# Which edits suit a nanobody against Immunity protein 45?

The target is Immunity protein 45 of a *Krasilnikovia cinnamomea* polymorphic toxin system, or possibly one domain of it: MPEKDGTVKHQGKVATPRVSAAAWTELTGYRAEYLSRGTVLRCPADYPYESVVDFLLIEDLESPSGFSLLVATGYKAGITLVRLPAEALLLRDGIRAVDRAWLVANWNAWIYERGPEGVLVAENYLAIDDPGDRDHG

The starting nanobody is: QVQLVESGGGLVQAGGSLRLSCAASGYTVSDYPNGWYRQAPGKERELVAGIDDDDDRTYYADSVKGRFTISRDNAKNTVYLQMNSLKPEDTAVYYCAANDLVNGFRSYWGQGTQVTVSS

The predicted pose of the binder on its target:
Amino acid sequence: MPEKDGTVKHQGKVATPRVSAAAWTELTGYRAEYLSRGTVLRCPADYPYESVVDFLLIEDLESPSGFSLLVATGYKAGITLVRLPAEALLLRDGIRAVDRAWLVANWNAWIYERGPEGVLVAENYLAIDDPGDRDHG
Amino acid sequence: QVQLVESGGGLVQAGGSLRLSCAASGYTVSDYPNGWYRQAPGKERELVAGIDDDDDRTYYADSVKGRFTISRDNAKNTVYLQMNSLKPEDTAVYYCAANDLVNGFRSYWGQGTQVTVSS
Repeated sequence: MPEKDGTVKHQGKVATPRVSAAAWTELTGYRAEYLSRGTVLRCPADYPYESVVDFLLIEDLESPSGFSLLVATGYKAGITLVRLPAEALLLRDGIRAVDRAWLVANWNAWIYERGPEGVLVAENYLAIDDPGDRDHG
Repeated sequence: QVQLVESGGGLVQAGGSLRLSCAASGYTVSDYPNGWYRQAPGKERELVAGIDDDDDRTYYADSVKGRFTISRDNAKNTVYLQMNSLKPEDTAVYYCAANDLVNGFRSYWGQGTQVTVSS
């Protein structure tokens, strides 16, 4: 699929719904010093996850850093994987976010056995508007 | 401290059956996803069967679907793999695993049990 869009081929289909390919960057080479709420971490994985699992960075008042990672994909989606410790917090010049260097250095101890190499970062999920729902063209 | 001990491996002729057991201690088997994996010489370890902690949903590799059955006995705190219609290709060391997904992901593994299927 997607579209025209959600659709497909010849007749402007594909132009159409921009299924946004999120701009994925390697976590270990990510240029920002921090990761903000809403960031997606896409990780190679195995059972009990699928072959890829996404973790979503969320605000969490129960977390010592104020941030947690939520499993965002697959049959384990919705589990709060980890409440990040105070050391993960970067607080600088009005920015409150997760310290990328901390996350990379502590990935295997705190997050998941696979990674940090091969983990991809996107700033958010992008929603798709109704790409083929109404073909009242 | 989580410990997993596999048993039930051995030598069996093609077409035969074996049941592997994974006795767990230090955790309750219904609290974590459990899985059986195998590793043949010169090959990577692969998932054979899994059983979920939430709803007992099961997963099978295509190569064993219909022949193997994973199950759980909560009273004995044990996970089983019933292996029927065994083939020489099933020859491997079989490992039991449990996955803790709280406070980061952790995997716990047994030491393995050898299954050898002769033709």

The site includes target loop residues Y47, P48, Y49, Y75 and K76, strand residue L81 and the stretch around I111 to E113. Numbering is sequential along each chain, with no antibody scheme. All structures and effects on binding are computed, so experiments might disagree.

## 1. F105->S

What happens with F105->S, when this CDR3 phenylalanine rests against target P48, Y49, Y112 and E113 and pairs backbones with I111?

The edit is predicted to improve binding and is kept. Serine retains the backbone bond and the packing on target Y49 and Y112, and adds a hydrogen bond to Y49. A small hydroxyl probably fits here better than a ring.

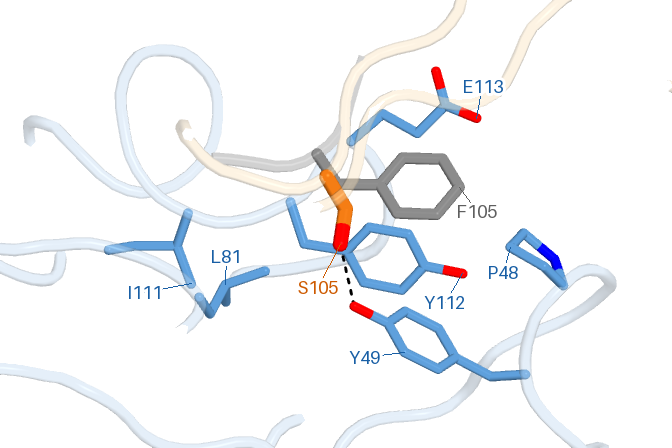
F105->S beside target Y49 and Y112, with the old side chain gray, the new one orange and target residues blue. Each close-up shows one of several predicted models, with close polar atoms joined by dashes; a bond that most other predictions lack is treated as absent in the text.

## 2. S105->G, S107->G

Can glycines replace S105, hydrogen-bonded to target Y49, and S107, which grazes target E113?

The mutant ranks far lower than the running best and is dropped. Its pose is too uncertain to read, though a lost hydroxyl or a floppier loop could be responsible.

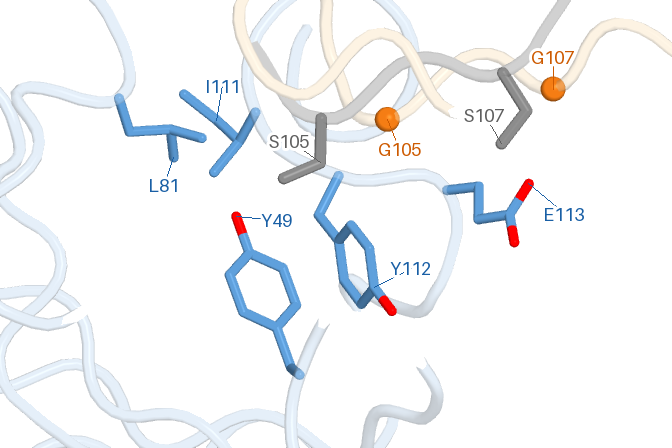
S105->G and S107->G near target Y49, Y112 and E113.

## 3. V102->Y, R106->W

How do aromatics fare in place of V102, which brushes target T80 and L81, and R106, which bonds to the backbone of target A109?

They are predicted to impair binding and are discarded. W106 reaches target Y47, but Y102 gains nothing, and hydrogen bonds to target L81 and Y49 disappear. The rings may unseat CDR3.

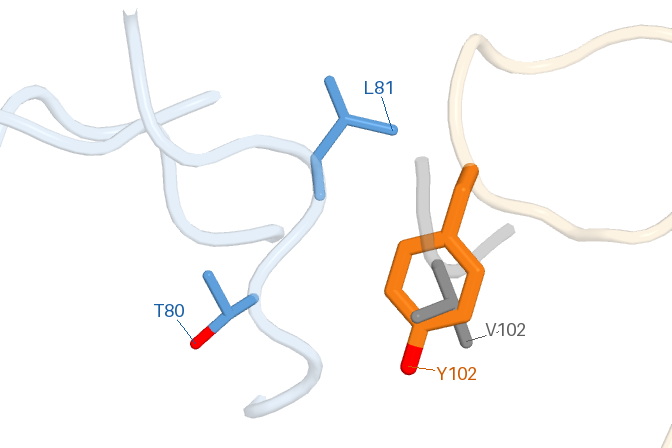
V102->Y beside target T80 and L81.

## 4. Y59->M, L101->I, N103->G

Binder Y59 has no stable contact, L101 lies against target P48, Y49, K76 and I79, and N103 skims target L81 and W110. What comes of editing all three?

The mutant ranks higher and becomes the running best. M59 meets target Y47, I101 keeps leucine's partners, and G103 pairs backbones with target L81. Binder S105 and S107 gain backbone bonds to target E113. CDR3 seems better seated, though no single edit can take the credit.

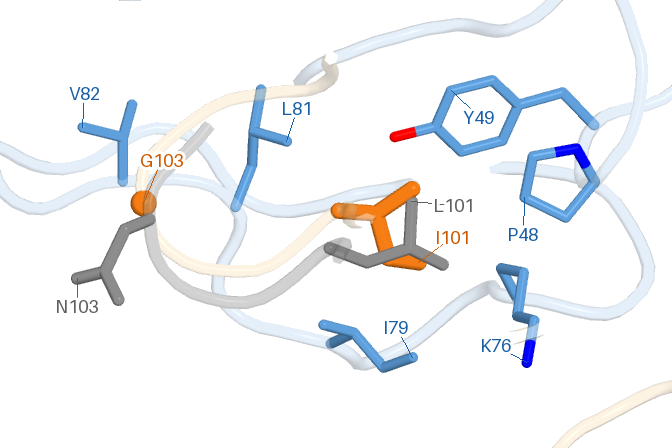
L101->I and N103->G among target P48, Y49, K76 and L81.

## 5. S105->F

What if phenylalanine now returns in place of S105, which bonds to target Y49 and the backbones of I111 and E113?

It is predicted to impair binding greatly, so serine stays. The ring contacts target P48, Y112 and E113 but makes none of those bonds, suggesting that its bulk holds the backbones apart.

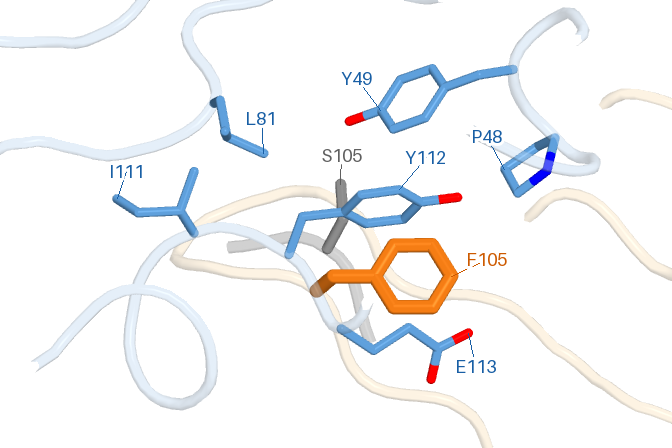
S105->F beside target P48, Y49, Y112 and E113.

## 6. Y32->L, N99->H

What follows from editing Y32 in CDR1, which has no lasting contact, and N99 in CDR3, which leans on target Y47 and P48?

Binding is predicted to improve, and both edits carry forward. H99 has the same partners, and L32 still has none. Histidine's ring may fit more snugly, but the contacts do not explain the gain.

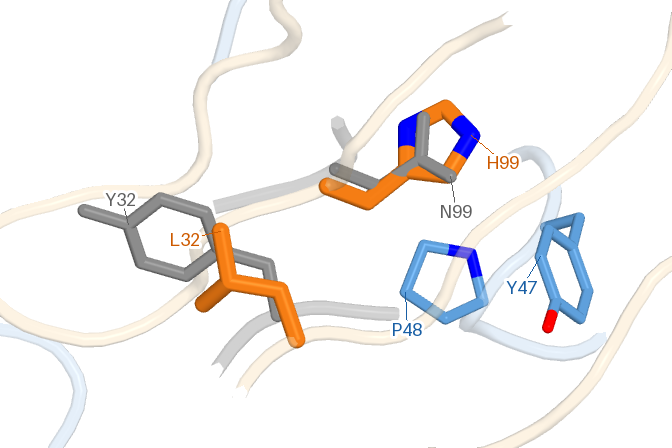
N99->H and Y32->L with target Y47 and P48.

## 7. G50->D, D52->W

In CDR2, G50 grazes target Y47, while D52 touches target Y75 and forms a salt bridge with K76. Do larger residues suit these spots?

This mutant ranks lower and is set aside. D50 meets target Y47, and W52 spreads over Y47, P48, Y75 and K76, but binder positions 52 and 54 lose their salt bridges. The added packing apparently cannot replace charge pairing.

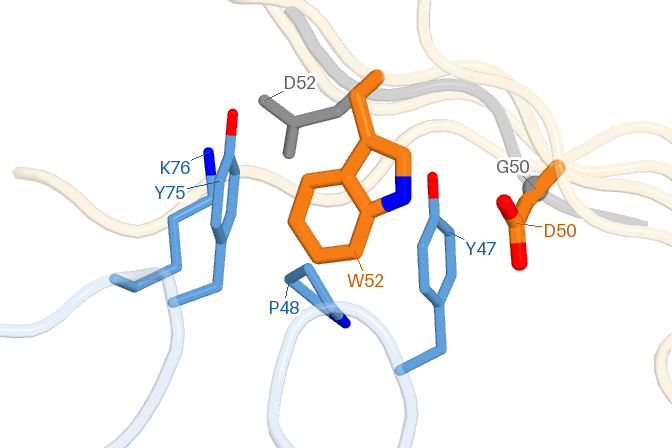
D52->W and G50->D among target Y47, P48, Y75 and K76.

## 8. I101->D, G104->N

Can polar residues stand in for I101, nestled against target P48, Y49 and K76, and G104, which pairs backbones with target L81?

The pair ranks far lower and is dropped. D101 forms a salt bridge with target K76 and N104 meets target W110, but position 104 loses its backbone bond and binder S105 leaves target Y49. Lost nonpolar packing, a displaced loop or both could be the cause.

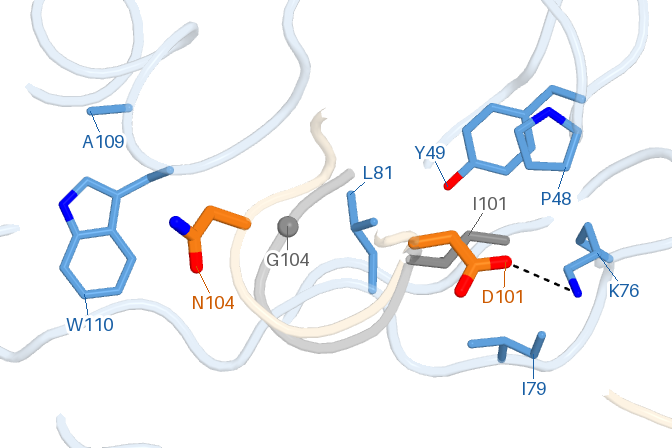
I101->D and G104->N near target Y49, K76, L81 and W110.

## 9. D55->L

What does leucine do in place of D55, a CDR2 residue hydrogen-bonded to target Y75?

Predicted binding is about unchanged, and D55 stays. L55 finds no stable partner, and binder D54 loses its salt bridge to target K76, so these contacts seem dispensable.

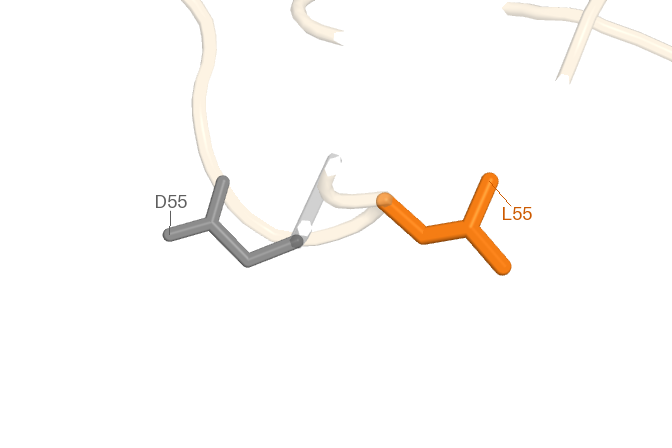
D55->L, with the old binder laid onto the new pose.

## 10. D52->M, S107->K

Binder D52 contacts target Y75 and K76, and S107 only brushes target E113. What if the first loses a charge and the second gains one?

The edits are predicted to impair binding, and neither is kept. K107 pairs with target E113, while M52 rests on target Y47 and Y75 without bridging to K76. As in mutant 7, losing that bridge may outweigh the gains.

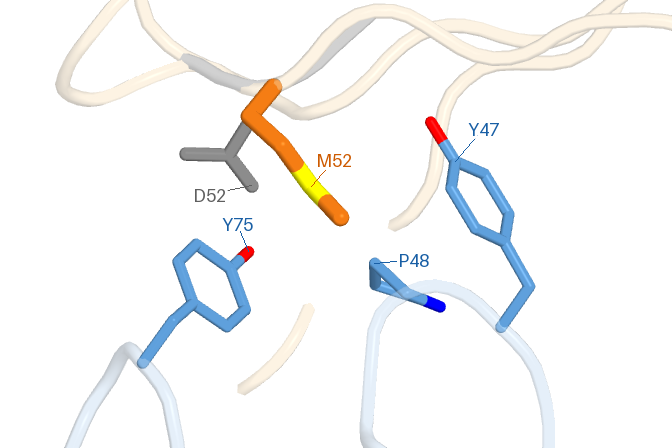
D52->M near target Y47, P48 and Y75, with the old binder laid onto the new pose.

## 11. P33->R, R57->E

How does the site take arginine for P33, which sits on target Y47 and P48, with glutamate for R57, which lies along target Y75?

The mutant ranks far lower and is discarded. E57 hardly reaches Y75. R33 packs widely but brings its positive charge close to target K76, where repulsion is plausible.

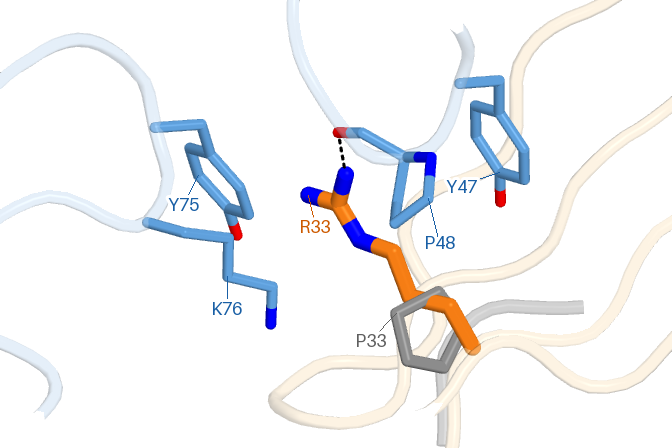
P33->R among target Y47, P48, Y75 and K76.

## 12. N34->D, I51->L

Binder N34 and I51 both bond to target Y47 through their backbones. Do their side chains matter?

The mutant ranks lower, leaving the running best in place. Both bonds survive, but binder P33 slips off target Y47 and P48 and binder D54 loses its salt bridge, hinting at an indirect effect on loop shape.

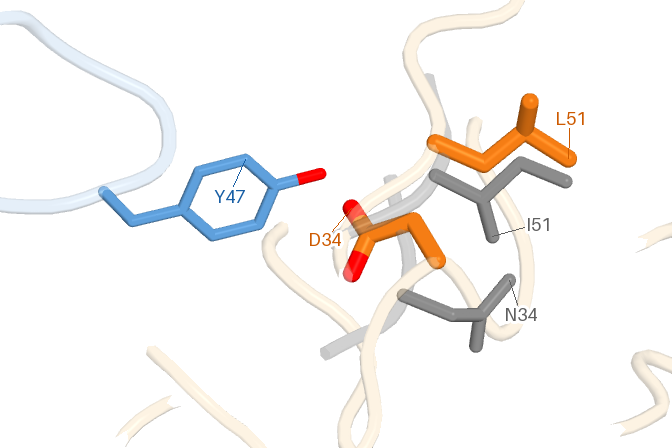
I51->L and N34->D beside target Y47.

## 13. R57->V, G104->W, S107->Y

What do these edits bring, given that R57 rests on target Y75, G104 bonds to target L81 and S107 skims target E113?

They are predicted to impair binding severely and are dropped. No reliable pose emerges, so crowding by tryptophan at the backbone pairing is only a guess.

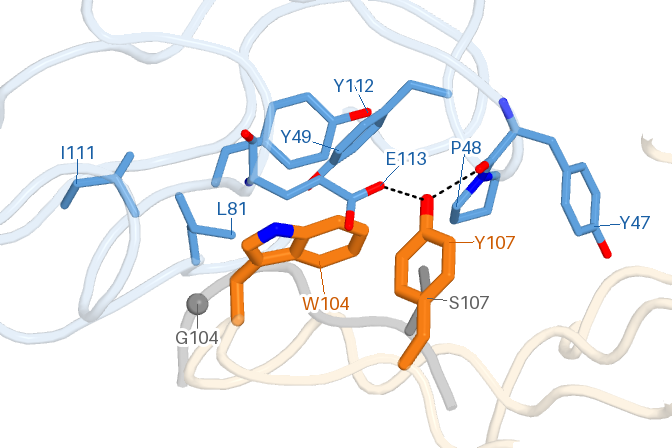
G104->W and S107->Y near target Y49, L81 and E113.

## 14. I51->V, G103->V, S107->A

Can small nonpolar residues replace I51 and G103, whose backbones bond to target Y47 and L81 respectively, and S107, at the edge of target E113?

The result ranks far lower and is not kept. V51 and A107 preserve the old contacts, but binder V103 and G104 both lose their bonds to target L81. A branched residue at 103 probably disfavors the conformation that glycine allows.

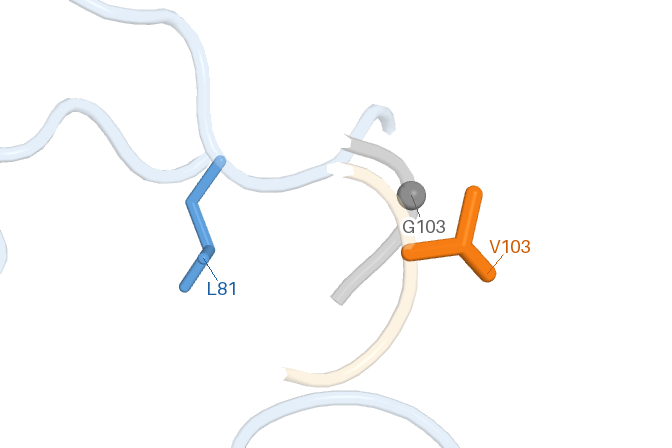
G103->V beside target L81.

## 15. I51->F, D55->G

What about phenylalanine for I51, backbone-bonded to target Y47, together with glycine for D55, bonded to target Y75?

This pair ranks lower and is set aside. F51 keeps its bond and G55 has no steady partner. Binder D54 switches from target K76 to Y75, and binder I101 leaves target P48. Either edit might reshape CDR2.

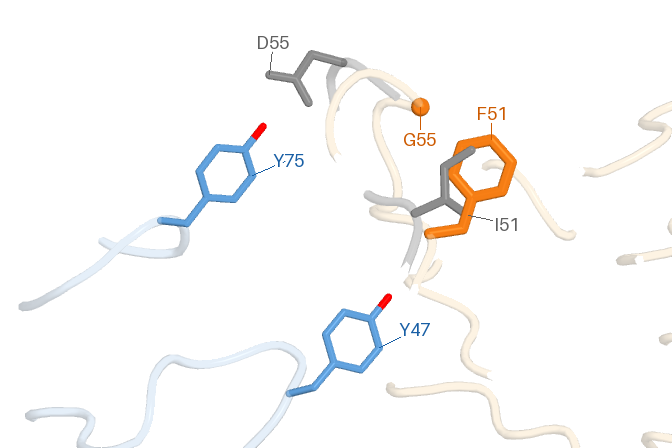
I51->F and D55->G with target Y47 and Y75.

## 16. N34->H, D100->R

What about histidine for N34, backbone-bonded to target Y47, together with arginine for D100, a CDR3 residue with no stable contact?

This pair is predicted to improve binding greatly and joins the running best. H34 only grazes Y47 and R100 has no steady partner, so the contacts leave the gain unexplained. Loop shape or overall charge may contribute.

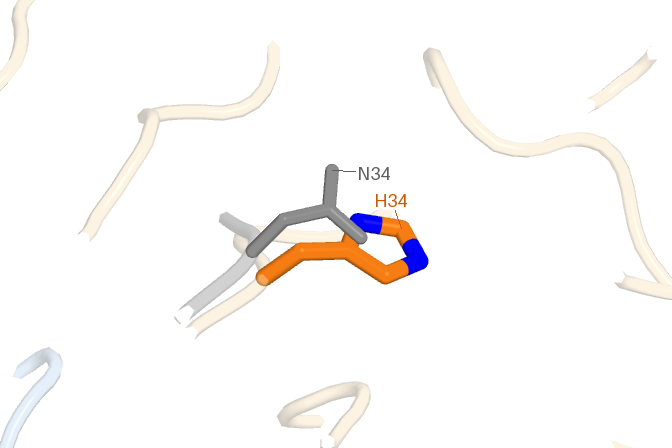
A close-up of N34->H.

## 17. D52->G, I101->S

Will smaller residues serve for D52, which contacts target Y75 and K76, and I101, which covers target P48, Y49 and K76?

The mutant ranks far lower and is dropped. The pose shifts, both new residues make only glancing contact, and binder G104 and S105 lose their bonds to target L81 and Y49. The removed side chains probably help anchor the loops.

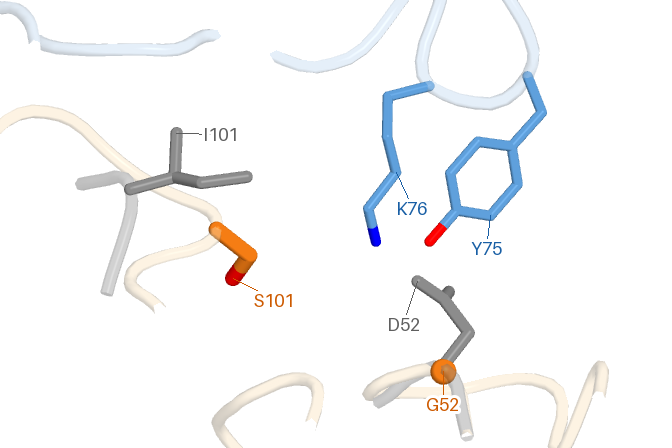
I101->S and D52->G near target Y75 and K76, with the old binder laid onto the new pose.

## 18. I51->K, I101->M, R106->N

Binder I51 bonds to target Y47, I101 covers target P48, Y49 and K76, and R106 brushes target N108 and E113. How do their replacements fare?

They are predicted to impair binding sharply, and none is kept. K51 and M101 retain their partners, while N106 has none. Binder G104 moves from target L81 to W110 and I111, and binder S105 leaves target Y49, suggesting that CDR3 has slid.

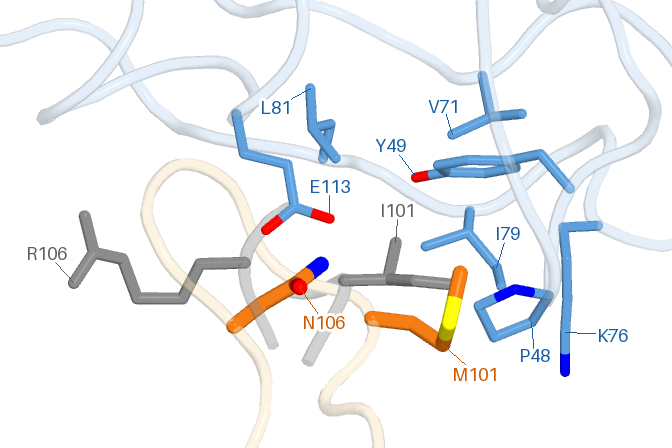
I101->M and R106->N near target P48, Y49, K76 and E113.

## What does this target want from a binder?

The overall best is mutant 16, which ranks far higher than the start and carries Y32->L, N34->H, Y59->M, N99->H, D100->R, L101->I, N103->G and F105->S: QVQLVESGGGLVQAGGSLRLSCAASGYTVSDLPHGWYRQAPGKERELVAGIDDDDDRTMYADSVKGRFTISRDNAKNTVYLQMNSLKPEDTAVYYCAAHRIVGGSRSYWGQGTQVTVSS

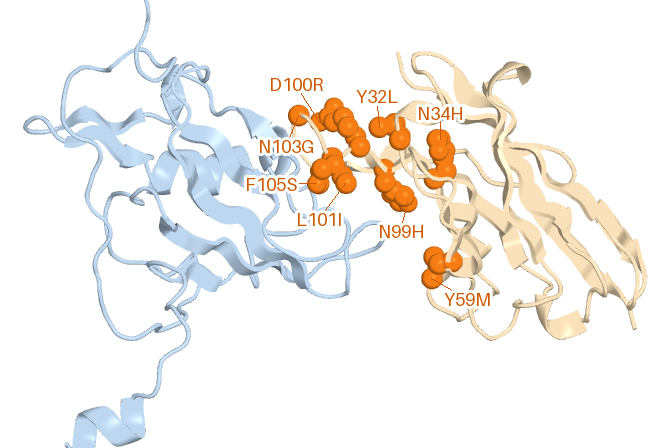
The final complex, with the target pale blue, the binder pale orange and side chains that differ from the start as orange spheres.

The predictions favor small CDR3 residues that let the backbones pair: glycines at 103 and 104 against target L81, and serine at 105 against target I111 and E113, with a further hydrogen bond to Y49. Serine's advantage over phenylalanine is the only gain traced to a single edit.

They also favor a branched nonpolar residue at binder 101 over target P48, Y49 and K76, and aspartate at binder 52, which joins D53 in pairing with target K76. Binder P33, L47, M59 and H99 pack around target Y47 and P48. Binder H34 and R100 are favored together, for unclear reasons, while D55 appears replaceable.

The predictions argue against bulk at binder positions 103 to 105, polar residues at 101, removing the acid at 52, replacing I51 and placing positive charge beside target K76, though most of this evidence comes from combined edits. New contacts generally do not make up for disturbing the hydrogen bonds to target L81 and Y49.